Interviewer: The target is a bacterial DUF1330 domain-containing protein: MGAYVIVDIEVHNREKYPEYLAQITPTVYACGGRYWVRGAQAEVVSGQWQPKRLVVMEFPSVEVARHWATCAEYAPIHALRNAYASANMIIVEGSVDFSG

The starting binder is a nanobody, numbered sequentially along its chain: QVQLQESGGGLVQAGGSLRLSCAASERTISKYSIGWFRQGPGKEREFAAAITSKGGTPYYADSVKGRFTISRDNDKNTVYLQMNSLKPDDTAVYYCAALAVPLPGALYEDINYEYWGQGTQVTVSS

Predicted starting complex, target first:
Amino acid sequence: MGAYVIVDIEVHNREKYPEYLAQITPTVYACGGRYWVRGAQAEVVSGQWQPKRLVVMEFPSVEVARHWATCAEYAPIHALRNAYASANMIIVEGSVDFSG
Amino acid sequence: QVQLQESGGGLVQAGGSLRLSCAASERTISKYSIGWFRQGPGKEREFAAAITSKGGTPYYADSVKGRFTISRDNDKNTVYLQMNSLKPDDTAVYYCAALAVPLPGALYEDINYEYWGQGTQVTVSS
């Protein structure tokens, strides 16, 4: 059962933010994750939500996604994000869509 | 980690040509999509061109399409930006940047790129 990590990020320090990206990106792959969206412009169709920078990642399971988001090894890298940006991050369990 | 070095900038008259190079450390450029961004005087940094890591597919901003050509030479560990028919509005510091994520939608925004060169100045006189 796969899981999605969805992040809405407002970058405050554009000069240093690449330092965070360079460090976090390999951790996603190391956990068997993949990116579906990274910073593509979002079109607002309705409602009051005005996202800034959306990132959508997929992990093999909720347990893996939670580990990636909270483990001690990656905590300093998540702290870099918080130093350079403001983020709202959620984990959502996905379903397998079968064609048959 | 990759380190990038731009070269080939300089002063050129309008209508002229320059070729910029973006060389990567440690023969790693084939792993990245490479983008060129430019920042003119008093302007925000903007996308100019990019080339994907797989397939070598080029993408261009409308303002440079038909005049600029991006190419990669993985054997020389270098990406090139050939700039023809240069105009005074092309005057800028040009930066190359590397993107590790294979998402074409991420090529256009500078905030998506992990590694950056120091920049090379291009000045086009009238």

Where do they meet?

Designer: The binder's CDR3 loop and framework Trp116 lie across target helix residues, including Pro18, Leu21 and Ala22, and neighboring strands and loops bearing Val11, Tyr35, Arg14, Arg38 and Arg53. All complexes here are modeled, and the binding outcomes are predictions drawn from them.

Interviewer: Take the binder's glutamate 114 to alanine. Glu114 rests against the target's Leu21 and Ala22, hydrogen-bonds to Thr25 and forms a salt bridge with Arg38. Does this variant gain or lose affinity?

Designer: It loses a great deal of predicted affinity and has no reliable docked position. This sequence may depend on Glu114 to pair with Arg38. The starting design remains the parent sequence, the best so far and the basis for further swaps.

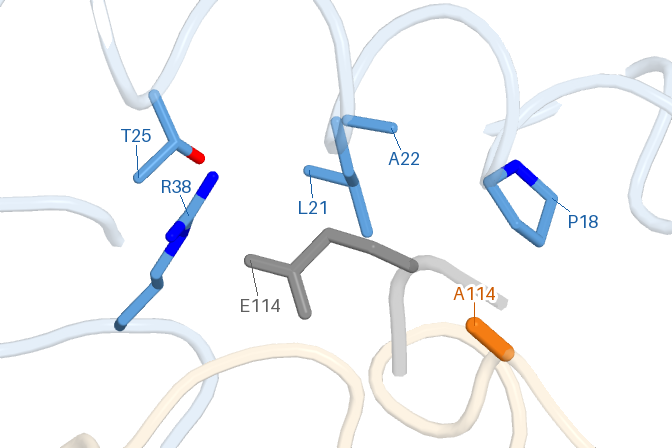
Glutamate 114 to alanine near Leu21, Ala22, Thr25 and Arg38, with the old side chain gray, the new one orange and target residues blue. Throughout, dashed lines are the polar contacts of just the one model drawn; a bond that most other predictions lack is treated as absent in the text.

Interviewer: Would leucine 99 to aspartate, together with glutamate 109 to asparagine, compromise the hold? The old residues only graze the target's Arg38 and Gly39, respectively.

Designer: Unlikely; the predicted hold tightens, and both swaps enter the parent sequence. Asp99 forms a salt bridge with the target's Arg38, and Asn109 hydrogen-bonds to Arg14. Polar partners plausibly suit these arginines, though neither swap can be credited separately.

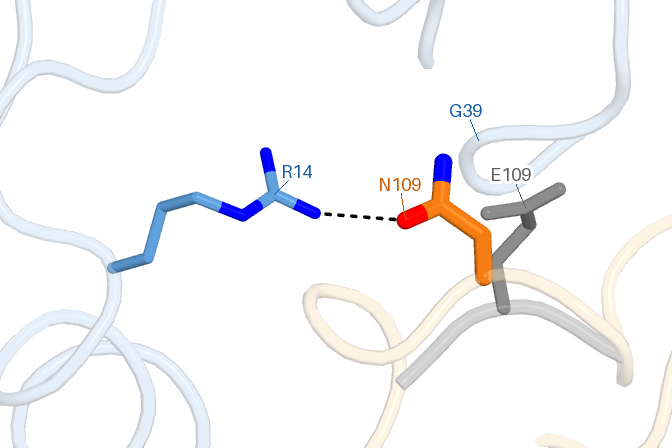
Glutamate 109 to asparagine, with the target's Arg14 and Gly39.

Interviewer: Tyr113 just brushes the target's Pro18 and Leu21. Would tyrosine 113 to arginine improve our hit?

Designer: No, it is a large predicted setback. Arg113 brushes the same residues, so the contacts don't explain it.

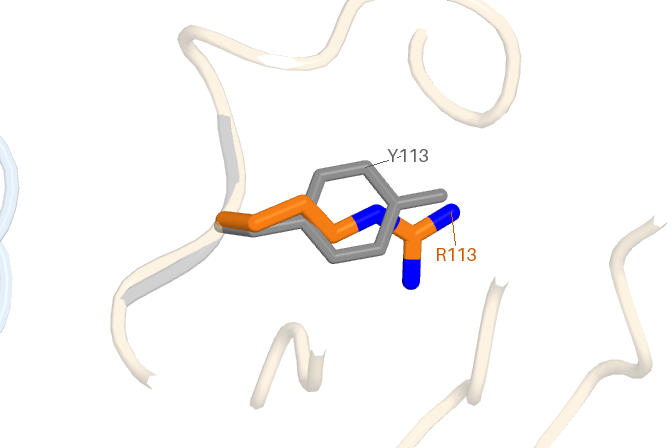
Tyrosine 113 to arginine, with no target residue close enough to be drawn.

Interviewer: And tyrosine 113 to asparagine, at that same lightly touching position: gain or loss?

Designer: A large loss of predicted affinity. Asn113 also skims Pro18 and Leu21, while the binder's Leu103 loses contact with the target's Tyr35. Since charged and neutral replacements both suffer, the tyrosine ring may support the loop's shape.

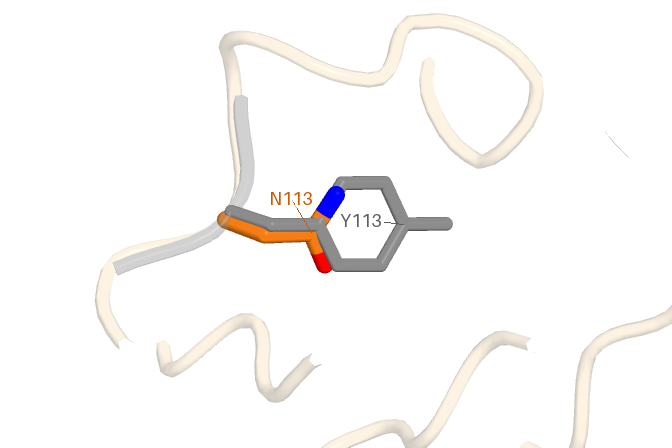
Tyrosine 113 to asparagine, with no target residue near enough to be shown.

Interviewer: Ile111 nestles against the target's Val11, Arg14 and Arg53, with a backbone hydrogen bond to Arg53. Would isoleucine 111 to arginine weaken the hold?

Designer: Yes, severely in the prediction, and no convincing bound arrangement emerges. A positive charge between two target arginines is probably repelled, whereas a hydrocarbon side chain can lie along their nonpolar stems.

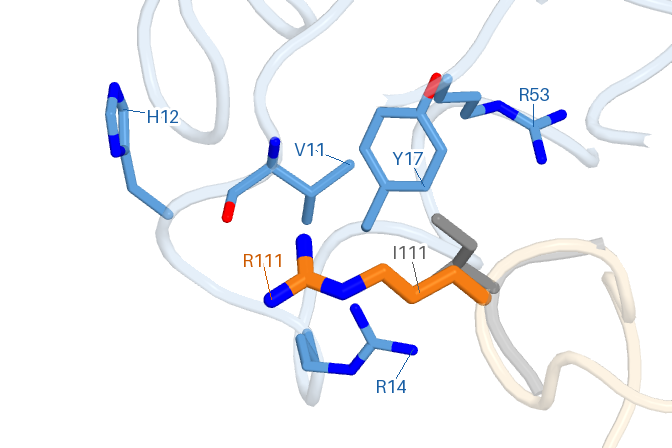
Isoleucine 111 to arginine, laid onto the earlier design's pose beside the target's Val11, His12, Arg14, Tyr17 and Arg53.

Interviewer: Would isoleucine 111 to leucine, in the same pocket, improve the hit?

Designer: Yes, it is a predicted improvement, and Leu111 joins the parent sequence. It keeps isoleucine's contacts. Elsewhere, the binder's Asn112 now packs against the target's Arg38, while Leu103 leaves the target's Val37. Leucine branches farther from the backbone, which may seat the loop more comfortably.

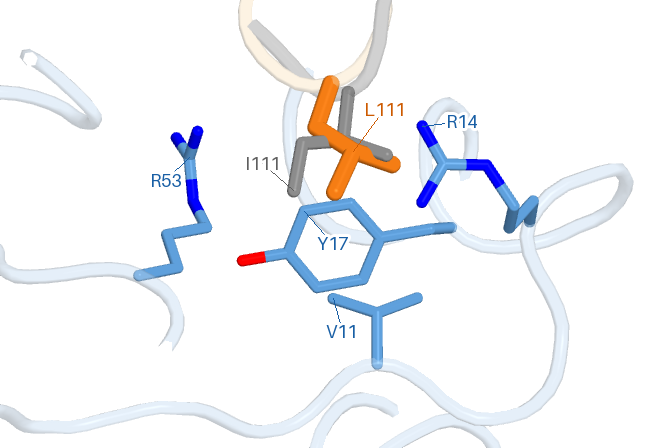
Isoleucine 111 to leucine, with the target's Val11, Arg14, Tyr17 and Arg53.

Interviewer: Leu111 now sits against Val11, Arg14 and Arg53. What does leucine 111 to valine do to affinity?

Designer: Predicted affinity falls. Val111 keeps those contacts and adds the target's Tyr17. The binder's Val101 gains the target's Tyr29, and Leu103 trades Tyr35 for Val37. Perhaps the shorter side chain fills the pocket less well and the loop shifts.

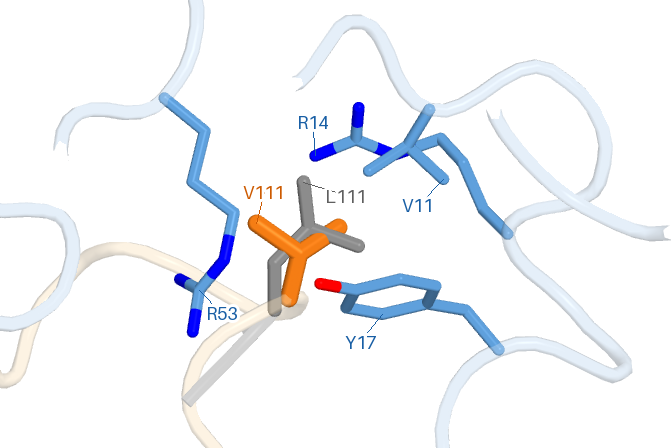
Leucine 111 to valine, with the target's Val11, Arg14, Tyr17 and Arg53.

Interviewer: Would leucine 111 to phenylalanine, among those same neighbors, compromise the hold?

Designer: Yes, the modeled hold loosens. Phe111 keeps leucine's contacts and reaches Tyr17, but the binder's Glu114 loses its hydrogen bond to the target's Thr25. The ring may be bulky enough to displace the loop.

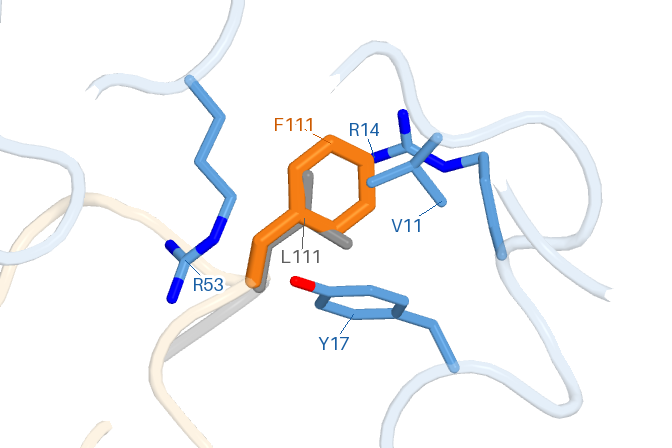
Leucine 111 to phenylalanine, with the target's Val11, Arg14, Tyr17 and Arg53.

Interviewer: Asn112 packs against the target's Arg38, makes hydrogen bonds with it that involve both backbones, and also bonds to Arg53. Is asparagine 112 to methionine an improvement?

Designer: No, a major predicted setback. Met112 touches the target's Leu21 instead, and Glu114 loses its bond to Thr25. Methionine cannot reproduce the amide's hydrogen bonding, which probably anchors this stretch.

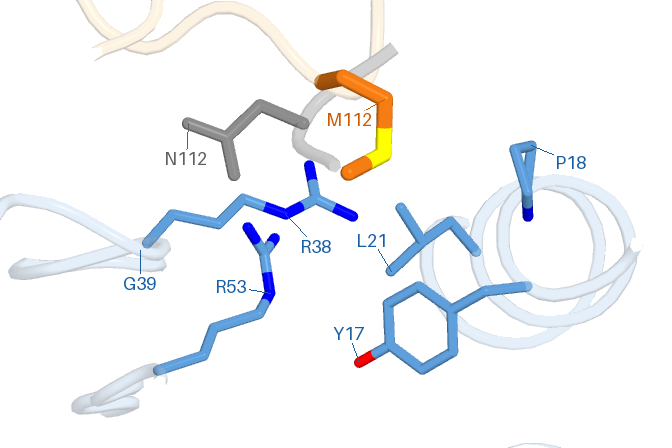
Asparagine 112 to methionine, with the target's Leu21, Arg38, Gly39 and Arg53.

Interviewer: Back in the pocket by Val11, Arg14 and Arg53, does leucine 111 to tyrosine gain or lose affinity?

Designer: It loses heavily in the prediction. Tyr111 retains the pocket contacts and adds Tyr17, but the binder's Tyr108 loses its hydrogen bond to the backbone of the target's Gln41, and Asn112 stops packing against Arg38. The ring and hydroxyl likely demand too much room.

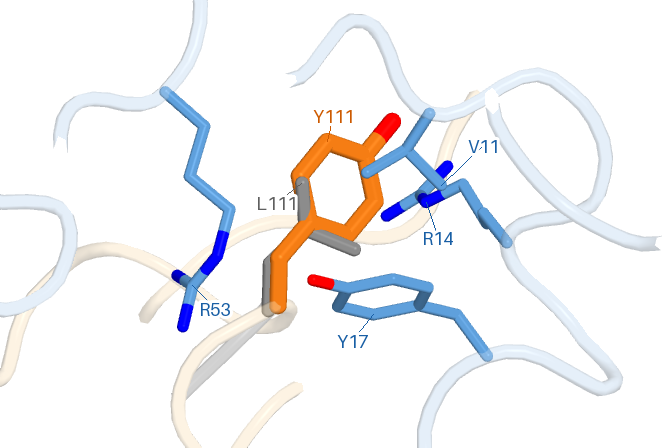
Leucine 111 to tyrosine, with the target's Val11, Arg14, Tyr17 and Arg53.

Interviewer: In the current parent sequence, Glu114 still contacts the target's Leu21, Ala22, Thr25 and Arg38. Would glutamate 114 to alanine compromise the hold here?

Designer: No, the predicted hold tightens, and Ala114 is carried forward. It stays against Leu21 and Ala22, giving up the hydrogen bond and salt bridge, while Leu103 loses Tyr35. With Asp99 now pairing with Arg38, glutamate may be dispensable, leaving a small nonpolar residue to suit the helix face. That is an inference, since positions 109 and 111 have also changed since the first attempt.

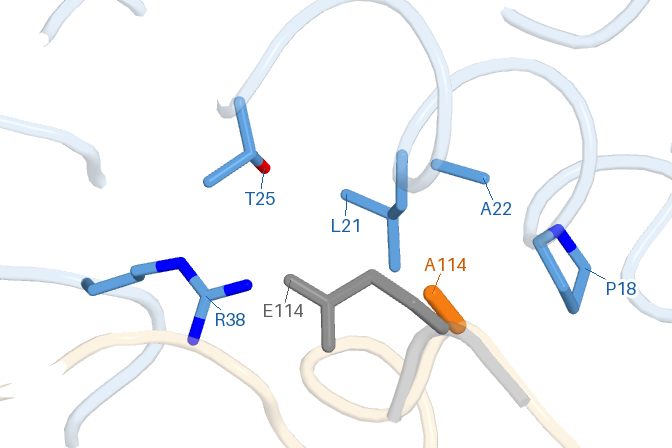
Glutamate 114 to alanine, with the target's Leu21, Ala22, Thr25 and Arg38.

Interviewer: Asn112 remains bonded to the target's Arg38 and Arg53. Would asparagine 112 to leucine improve the hit?

Designer: No, it is predicted to be far worse. Leu112 touches Arg38 but makes none of the hydrogen bonds. Its size resembles asparagine's, so the missing polar group is the likely cause.

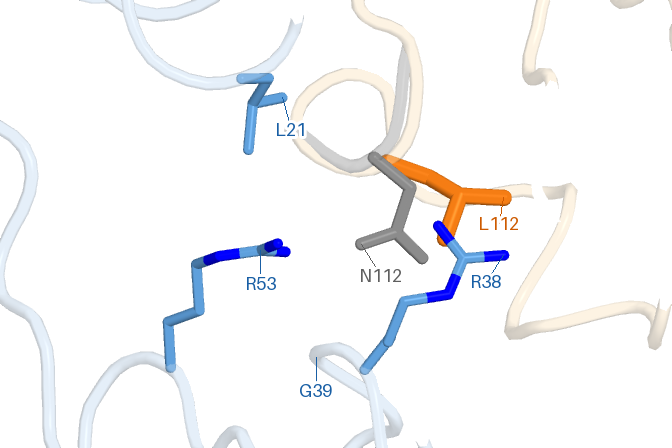
Asparagine 112 to leucine, with the target's Leu21, Arg38, Gly39 and Arg53.

Interviewer: What about asparagine 112 to leucine plus alanine 114 to aspartate, replacing that bonding residue and the one against Leu21 and Ala22? Gain or loss?

Designer: A large predicted loss. Leu112 keeps just a backbone hydrogen bond to the target's Arg38. Asp114 touches Leu21, bonds to Thr25 and forms a salt bridge with Arg38. The binder's Leu103 regains Tyr35, but Ala106 leaves the target's Ala40 and Tyr108 loses Gln41. Leu112 alone fares very poorly, so this says little about aspartate beyond its failure to rescue the variant.

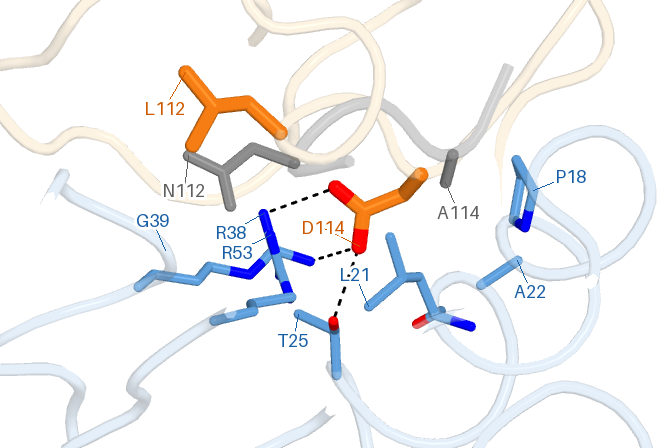
Alanine 114 to aspartate and asparagine 112 to leucine, with the target's Leu21, Ala22, Thr25, Arg38 and Arg53.

Interviewer: Tyr113 still only skims the target's Pro18 and Leu21. Would tyrosine 113 to arginine loosen this parent sequence's hold?

Designer: Yes, the computed hold weakens, though less sharply than before. The contacts again look unchanged, consistent with an indirect role for the tyrosine.

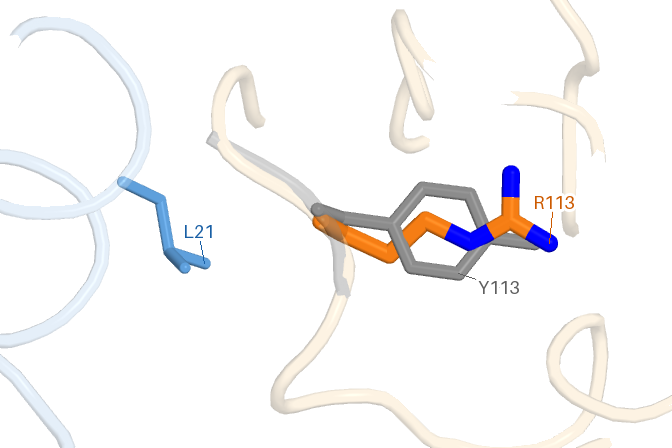
Tyrosine 113 to arginine, with the target's Leu21.

Interviewer: Asn109 now hydrogen-bonds to the backbone of the target's Gly39. Would asparagine 109 to tyrosine give a better hit?

Designer: No, a predicted setback. Tyr109 lies against Gly39 and Arg53 without that bond. The added packing apparently doesn't repay its loss.

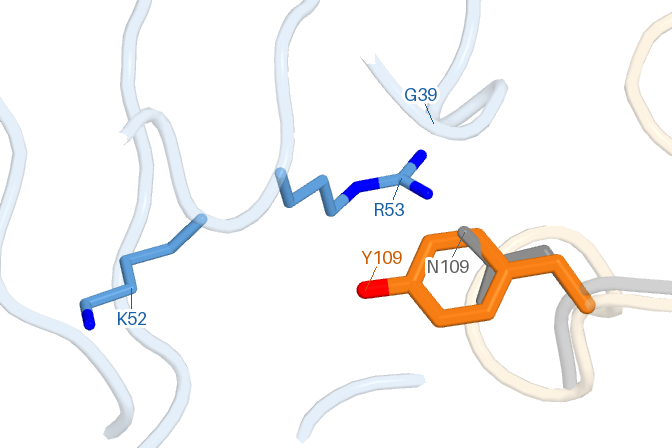
Asparagine 109 to tyrosine, with the target's Gly39, Lys52 and Arg53.

Interviewer: Leu111 currently touches the target's Val11, Arg14, Tyr17 and Arg53, keeping its backbone bond to Arg53. With Ala114 present, does leucine 111 to valine gain or lose affinity?

Designer: Predicted affinity drops steeply. Val111 reaches only Val11 and Arg14. The binder's Asn112 loses its packing and its own backbone's bond to Arg38, and Ala106 leaves Ala40. An underfilled pocket probably unsettles the neighboring loop.

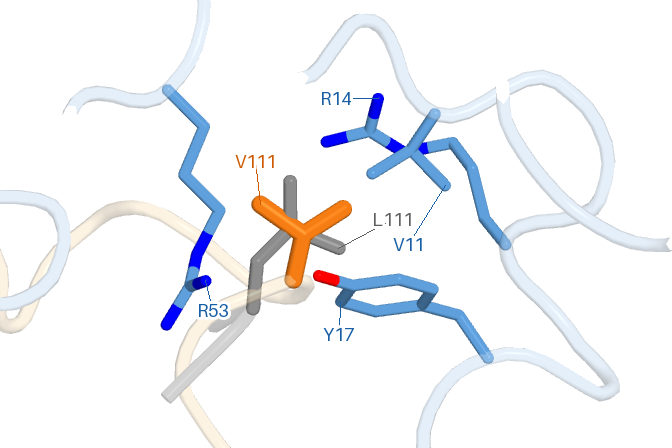
Leucine 111 to valine, with the target's Val11, Arg14, Tyr17 and Arg53.

Interviewer: Which design comes out best overall?

Designer: The one carrying Asp99, Asn109, Leu111 and Ala114, predicted to be far better than the start, with a confidently modeled interface: QVQLQESGGGLVQAGGSLRLSCAASERTISKYSIGWFRQGPGKEREFAAAITSKGGTPYYADSVKGRFTISRDNDKNTVYLQMNSLKPDDTAVYYCAADAVPLPGALYNDLNYAYWGQGTQVTVSS

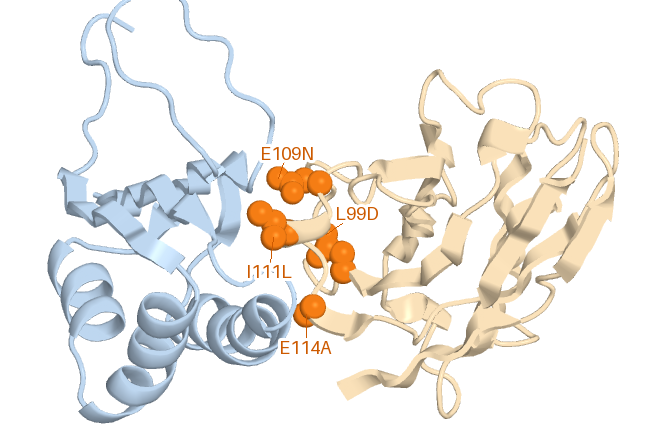
The whole final complex, with the target pale blue, the binder pale orange and side chains that differ from the start as orange spheres.

Interviewer: What does this target want from a binder?

Designer: The predictions favor polar partners for its arginines and closely sized nonpolar side chains nearby. At the center, the binder's Leu111 fills the pocket formed by the target's Val11, Arg14, Tyr17 and Arg53, while Asn112 hydrogen-bonds to Arg38 and Arg53. Asp99 and Asp110 form salt bridges with Arg38 and Arg14, respectively, and Asn109 bonds to the Gly39 backbone. Alanine is favored at 114, but only in the later sequence, where Asp99 pairs with Arg38.

Around these, the binder's Val101 meets the target's Tyr35 and Arg38, Ala106 meets Ala40, Tyr108 bonds to Gln41, and Tyr115 and Trp116 cover Ala22 and Pro18. These positions, like 110, are never swapped, so their preferences are unknown.

The predictions argue against arginine, aromatic rings or valine at 111, nonpolar residues at 112, tyrosine at 109, and arginine or asparagine in place of Tyr113, however little it touches the target.